# Designing a nanobody against the ACT domain-containing protein ACR

The target, ACT domain-containing protein ACR from malvids: MYAYFCCRVVIDNNACEDATVIQVDSVNKHGILLEVVQVLTDMNLTITKAYISFDGGWFMVVYNVVDNDGNKIRDKEVMDYIQSES

The starting nanobody, numbered sequentially like the target: QVQLQESGGGLVQPGGSLRLSCAASGLTDSILLEGWFRQAPGKEREFVAMIILMINVPDYADSVKGRFTISRDNGKNTVYLQMDSLKPEDTAVYYCAALDDDDESDDYDDLFNSWGQGTQVTVSS

Computed backbone of the complex, before any changes:
């Protein structure tokens, strides 16, 4: 097993009352900020808040995300796509 | 290479306002993230605010939420920090920082890979 620590994506609909929380951990700060954001915007999702931290070569970004109506992401196919493309 | 230049610092009374500017020049179309940090004498540099430029989403340190606003001027490659309700505790040198995606010298030890020279903000009677 090699390089499977490049990106880890966790989607949580229970952490925030009015948004889906997406946590991304990676050694690739450019990928987290560019590629993940592009996937979310291509799916017509809106990032309303972001938190970025760094610890010893690992970057963590937590995104609060809503759909076009301002609601949490409930469509499993959308969530699976976000996780697979990240 | 991206180059950053801060401006707008100065002396202001408590309760006053200042607007800092961070002008980016050079190869600016690959900047992913811009932010502001500050450092008071004898203290560690601390995060103030940042903005993810692609989506115009900001984040703030708790100590400045509701008082400071980070924003971007479309077409000018300039990020602003509007500082309202200033307190003596806000006295520091303020640094603009950026994450440039096109920096081959990035060592990945820090989130930001480009820094300005700093601008002094002094809040005092």
């Amino acid at each position: 097993m090699y390089a499977y620590f490049c990106c880890r994506v966790v989607i949580d609909n229970n952490a925030c009352e009015d948004a889906t929380v997406i946590q991304v951990d990676s050694v690739n700060k450019h990928g987290i900020l560019l590629e993940v954001v592009q996937v979310l915007t291509d799916m017509n999702l809106t990032i309303t808040k972001a938190y970025i931290s760094f610890d010893g070569g690992w970057f963590m970004v937590v995104y609060n995300v809503v759909d076009n109506d301002g609601n949490k992401i409930r469509d499993k196919e959308v969530m699976d796509y976000i996780q697979s493309e990240s | 290479q991206v180059q950053l230049q801060e401006s707008g610092g100065g002396l202001v009374q408590p309760g006053g306002s200042l607007r800092l500017s961070c002008a980016a020049s050079g190869l600016t179309d690959s900047i992913l993230l811009e932010g502001w940090f500050r450092q008071a004498p004898g203290k560690e540099r601390e995060f103030v605010a940042m903005i993810i430029l692609m989506i115009n989403v900001p984040d703030y340190a708790d100590s400045v939420k509701g008082r400071f606003t980070i924003s971007r001027d479309n077409g000018k490659n300039t990020v602003y920090l509007q500082m309202d309700s200033l307190k003596p505790e806000d006295t520091a040198v303020y640094y603009c920082a950026a994450l440039d995606d096109d920096d081959e010298s990035d060592d990945y030890d820090d989130l930001f890979n480009s820094w300005g020279q700093g601008t002094q903000v002094t809040v005092s009677s």

All structures and binding effects described here are computed predictions, not measurements.

1. Our first candidate combines M54W, L99P and L111F, and ranks far lower than the start. Originally, binder Met54 lies against target Val37 and Gln38, binder Leu99 meets target Lys29, and binder Leu111 reaches target Ile52 and Phe59. The mutant cannot be placed reliably, so we cannot single out a cause.

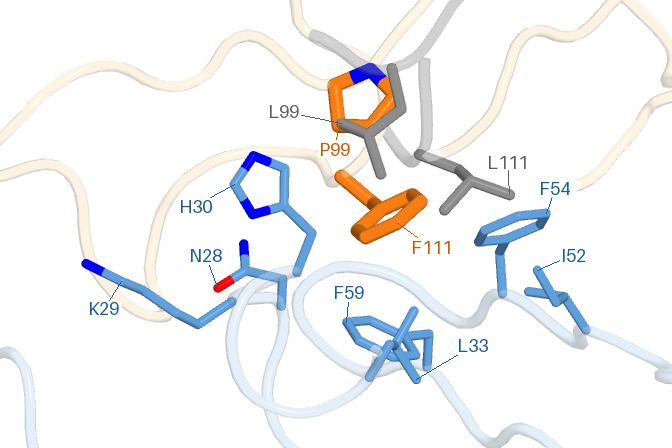
L111F and L99P near target Lys29, Ile52 and Phe59, with old side chains gray, new ones orange and target residues blue. The close-ups each come from a single predicted structure, whose polar contacts are dashed; the text follows the consensus of the predictions, so the two can differ.

2. L33F with L99I is predicted to weaken binding greatly. The binder's Leu33, in CDR1, normally touches the target's Leu33 and Ile52. A ring might crowd that hydrophobic spot, but the modelled complex is too uncertain to tell. We keep the starting design.

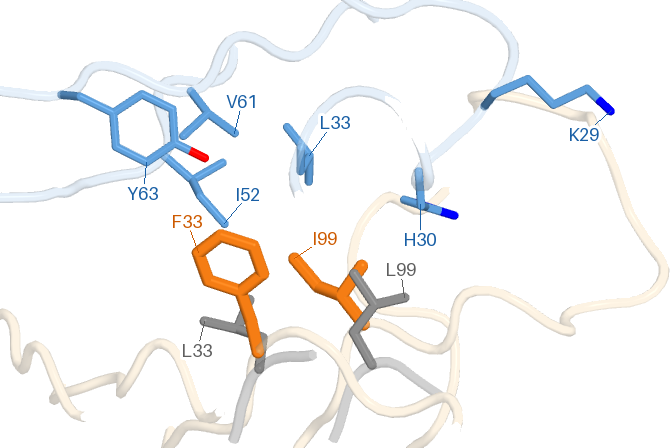
L33F and L99I near target Lys29, Leu33 and Ile52.

3. With I52F and V57I, both in CDR2, predicted affinity rises. Binder Ile52 touched only the target's Ile52, whereas phenylalanine also covers target Leu33, Ala50 and Tyr51, spanning helix and strand. Binder Ile57 adds target Thr48 to valine's contacts with Ile47, Lys49 and Ala50. The larger hydrophobic side chains probably fill this surface better, and the pair becomes our working design.

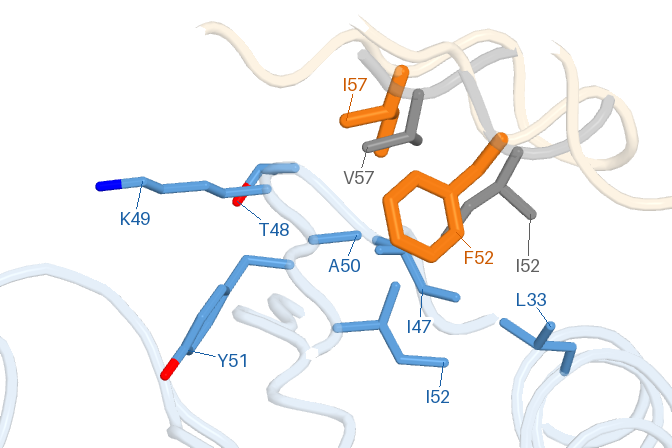
V57I and I52F beside target Leu33 and the strand from Ile47 to Ile52.

4. Next come M50L, I55W and F112Y, which together rank much worse than the working design. Binder Met50 had contacted target Ile52, and binder Ile55 target Ile47, while binder Phe112 had no stable partner. Tryptophan may be too bulky, though without a dependable structure that is a guess.

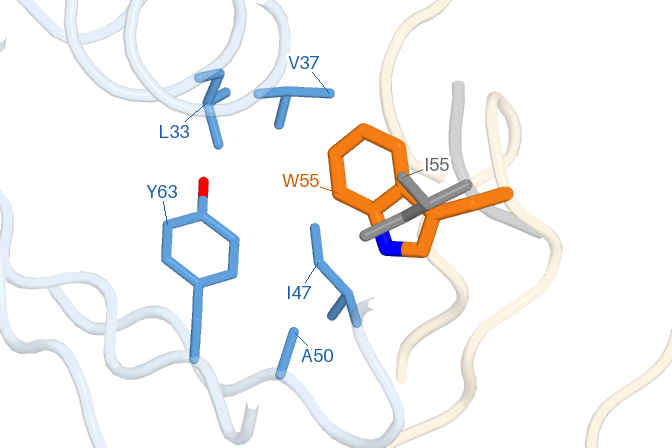
I55W near target Val37, Ile47 and Tyr63.

5. The pairing of I57L and L99F is predicted to diminish binding. Binder Phe99 extends beyond target Lys29 to His30 and Leu33, but binder Leu57 loses target Ile47, and binder Phe52 trades target Ala50 and Tyr51 for Val37. The gains along the helix apparently do not repay the losses along the strand.

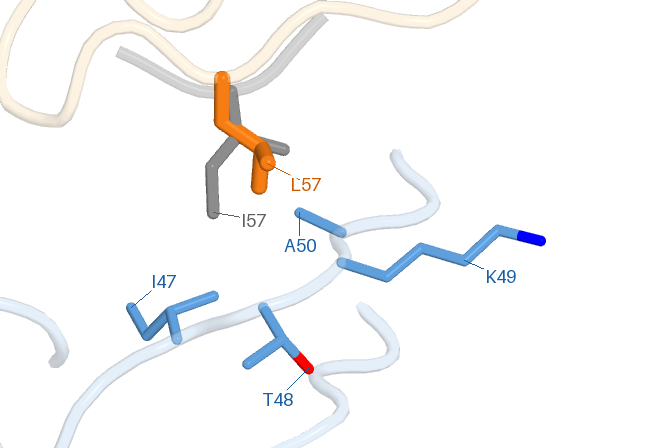
I57L beside target Ile47, Thr48, Lys49 and Ala50.

6. Y108S and N113Y send predicted affinity sharply down. In the working design, binder Tyr108 rests against target Lys29 and His30 and hydrogen-bonds to the histidine, while binder Asn113 makes no lasting contact. Losing the ring could matter, but the model offers no trustworthy arrangement to check.

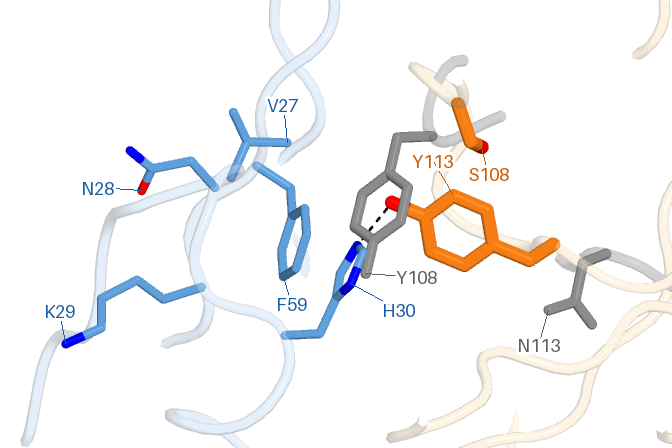
Y108S and N113Y with target Lys29, His30 and Phe59.

7. A candidate carrying I55Y and D101E ranks far lower. It puts a ring where binder Ile55 met target Ile47, and lengthens binder Asp101, which hydrogen-bonded to target His30. Either could spoil a close fit, and the new contacts cannot be reliably predicted.

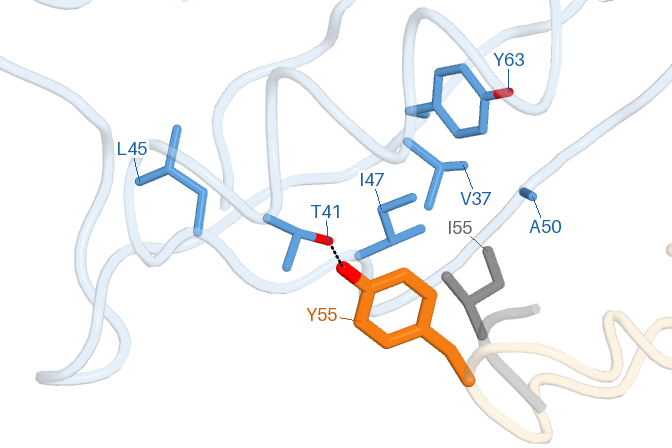
I55Y near target Val37, Ile47 and Tyr63.

8. Now take F52I, L99S and L111D: the predicted loss of binding is large, and no convincing complex emerges. These mutations undo the binder's Phe52, shrink its Leu99, and place a charge where its Leu111 met target Ile52 and Phe59. Giving up so much hydrophobic surface is a plausible explanation.

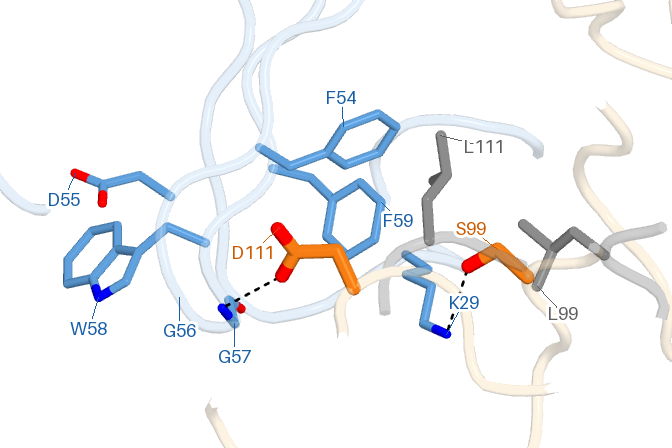
L111D and L99S with target Lys29, Phe54 and Phe59.

9. Together, L53V, M54Q and N113D are predicted to boost binding. Binder Gln54 keeps methionine's contact with target Leu34 but drops Val37, and binder positions 53 and 113 have no steady partner before or after. Elsewhere, binder Asp100 gains a backbone hydrogen bond to target His30 as binder Asp101 loses its own bond there. The contacts do not clearly explain the gain, but all three mutations join the working design.

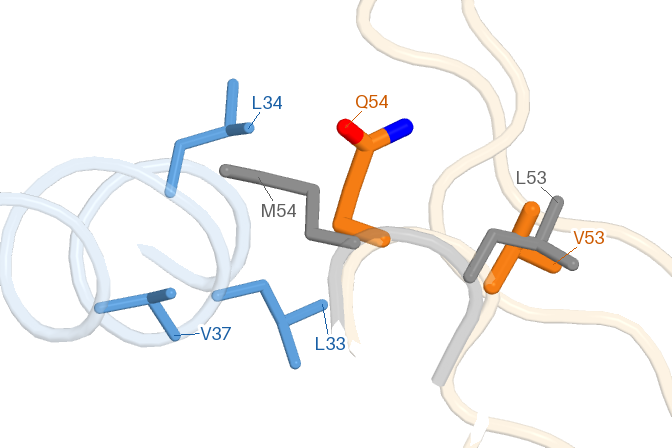
M54Q and L53V near target Leu33, Leu34 and Val37.

10. S105D plus D107N leaves the ranking essentially unchanged. Binder Asp105 forms a salt bridge with target Lys29 that serine lacked, while binder Asn107 loses aspartate's backbone hydrogen bond and merely grazes that lysine. The effects may cancel, and we carry neither mutation forward.

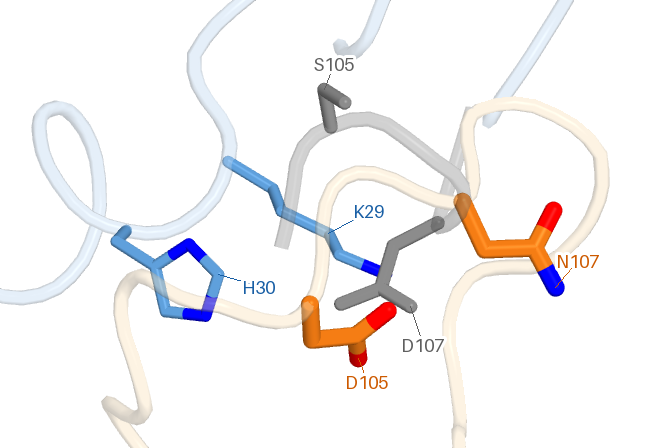
D107N and S105D near target Lys29 and His30.

11. When we introduce I55V and I57V, predicted affinity falls steeply. Both binder isoleucines touched target Ile47, and Ile57 also met target Thr48 and Lys49. Valine is a carbon shorter, so shortening both may loosen the hold on this strand, although the mutant's placement is unresolved.

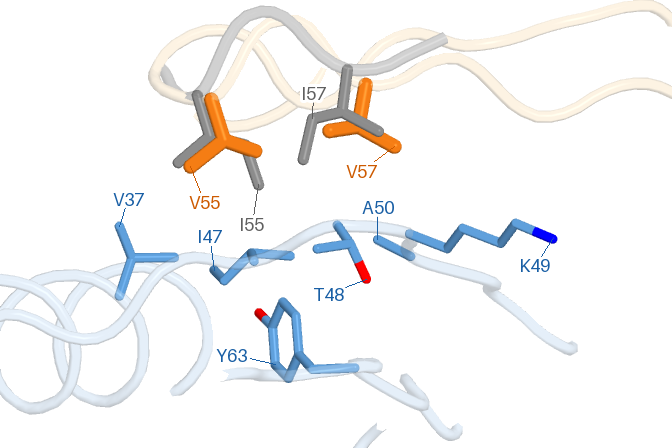
I57V and I55V near target Val37, Ile47, Thr48 and Lys49.

12. L32V with D110V ranks worse. Binder Leu32 spanned target His30, Leu33 and Leu34, whereas valine reaches only Leu34. Binder position 110 keeps its backbone hydrogen bond to target Lys29. Reduced coverage of the helix is a likely cost, though the lost charge could also matter.

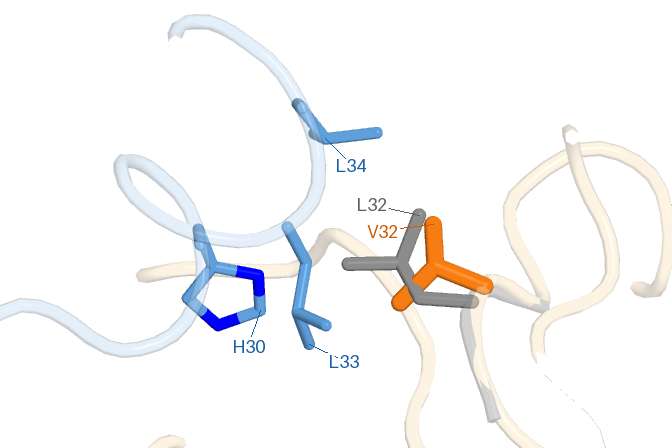
L32V beside target His30, Leu33 and Leu34.

13. The CDR3 mutations L99I and L111F are predicted to weaken binding substantially. Each actually keeps its old contacts and extends them, binder Ile99 to target Leu33 and binder Phe111 to target Phe54. However, binder Asp107 and Asp110 lose their backbone hydrogen bonds to target Lys29. Perhaps the new shapes push the loop out of position.

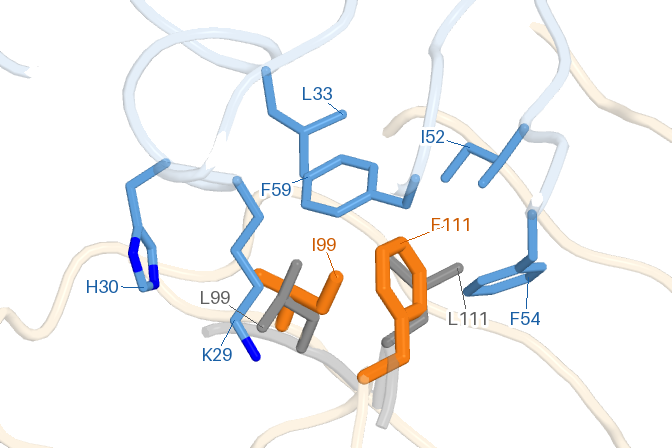
L99I and L111F with target Lys29, Leu33, Ile52, Phe54 and Phe59.

14. With D109S and F112Y, the candidate ranks higher. Binder position 109 only brushes target Phe54, before and after, and position 112 still has no stable partner. Any benefit is probably indirect: binder Leu32 shifts from target His30 to Lys29, binder Leu33 regains target Ile52, and binder Ile55 regains target Val37, while some other contacts fade. We adopt both mutations.

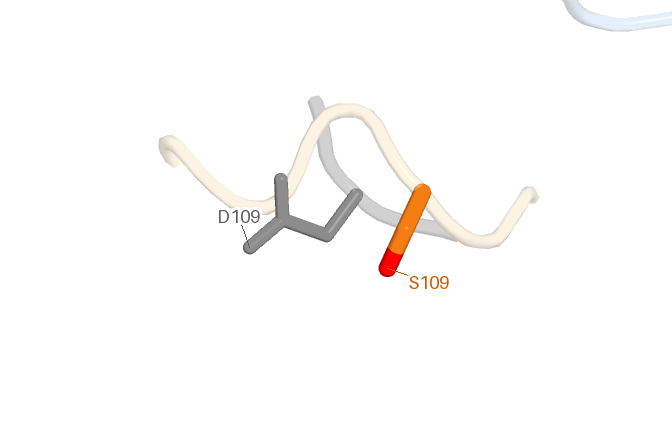
D109S, with the old binder laid onto the new pose and no target residue close enough to draw.

15. Q54R, L99F and D113T yield a much lower ranking. Previously, binder Gln54 touched target Leu34, binder Leu99 touched target Lys29, and binder Asp113 skimmed that lysine. More positive charge and more bulk may suit this area poorly, but the complex is too uncertain to confirm it.

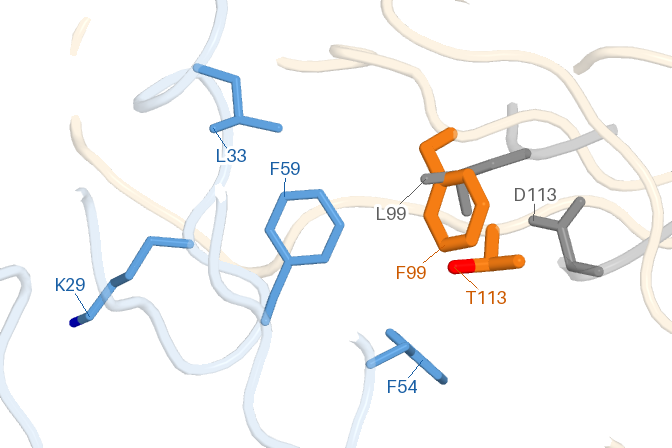
L99F and D113T with target Lys29, Leu33, Phe54 and Phe59.

16. For I57D and D101E, predicted affinity drops markedly. Binder Asp57 gains a salt bridge to target Lys49 and a hydrogen bond to the backbone of target Ala50, but abandons target Ile47 and Thr48. Binder Glu101 leaves target His30 for Leu34, and the whole nanobody shifts. The new polar bonds apparently cannot replace the original fit.

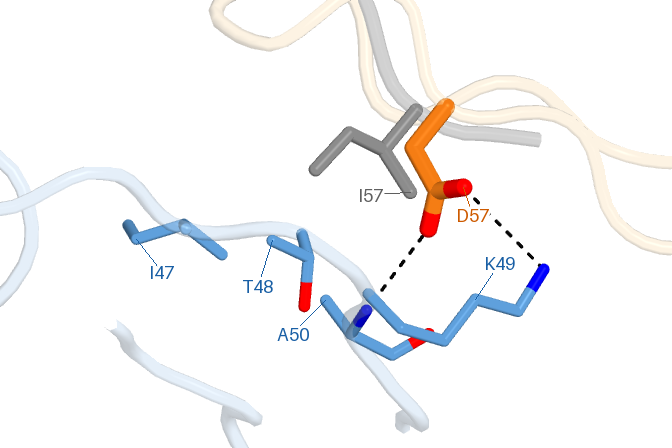
I57D beside target Ile47, Thr48, Lys49 and Ala50.

The best design overall is candidate 14, which carries I52F, L53V, M54Q, V57I, D109S, F112Y and N113D. It ranks far higher than the start, and its interface is predicted with confidence.

Its sequence is: QVQLQESGGGLVQPGGSLRLSCAASGLTDSILLEGWFRQAPGKEREFVAMIFVQINIPDYADSVKGRFTISRDNGKNTVYLQMDSLKPEDTAVYYCAALDDDDESDDYSDLYDSWGQGTQVTVSS

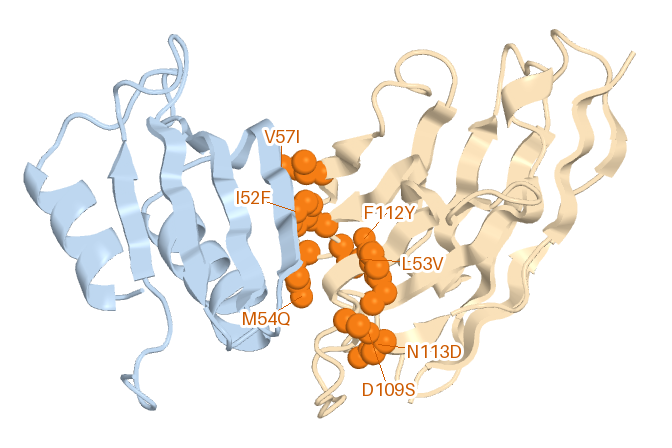
The final complex, with the target pale blue, the binder pale orange and side chains that differ from the start as orange spheres.

So what does this target want? Because mutations always came in groups, individual preferences remain inferences. The predictions favor hydrophobic coverage of the target's helix and neighboring strand. On the binder, that means leucines at 32 and 33 against the helix, phenylalanine at 52 bridging target Leu33 and Ala50 through Ile52, and isoleucines at 55 and 57 around target Ile47. Polar glutamine is accommodated at binder position 54.

In CDR3, the predictions favor Leu99 and a backbone hydrogen bond at target Lys29, the short Asp101 bonding to target His30, and Leu111 against target Ile52, Phe54 and Phe59. Binder Tyr108, finally resting on target Gly56 and Gly57, also seems worth keeping.

They argue against resizing binder Ile55, shortening Leu32, lengthening Asp101, or replacing Leu99 or Leu111, since every candidate doing so ranks lower. They also caution against trading hydrophobic fit for a salt bridge, or accepting extra contacts at the expense of backbone hydrogen bonds.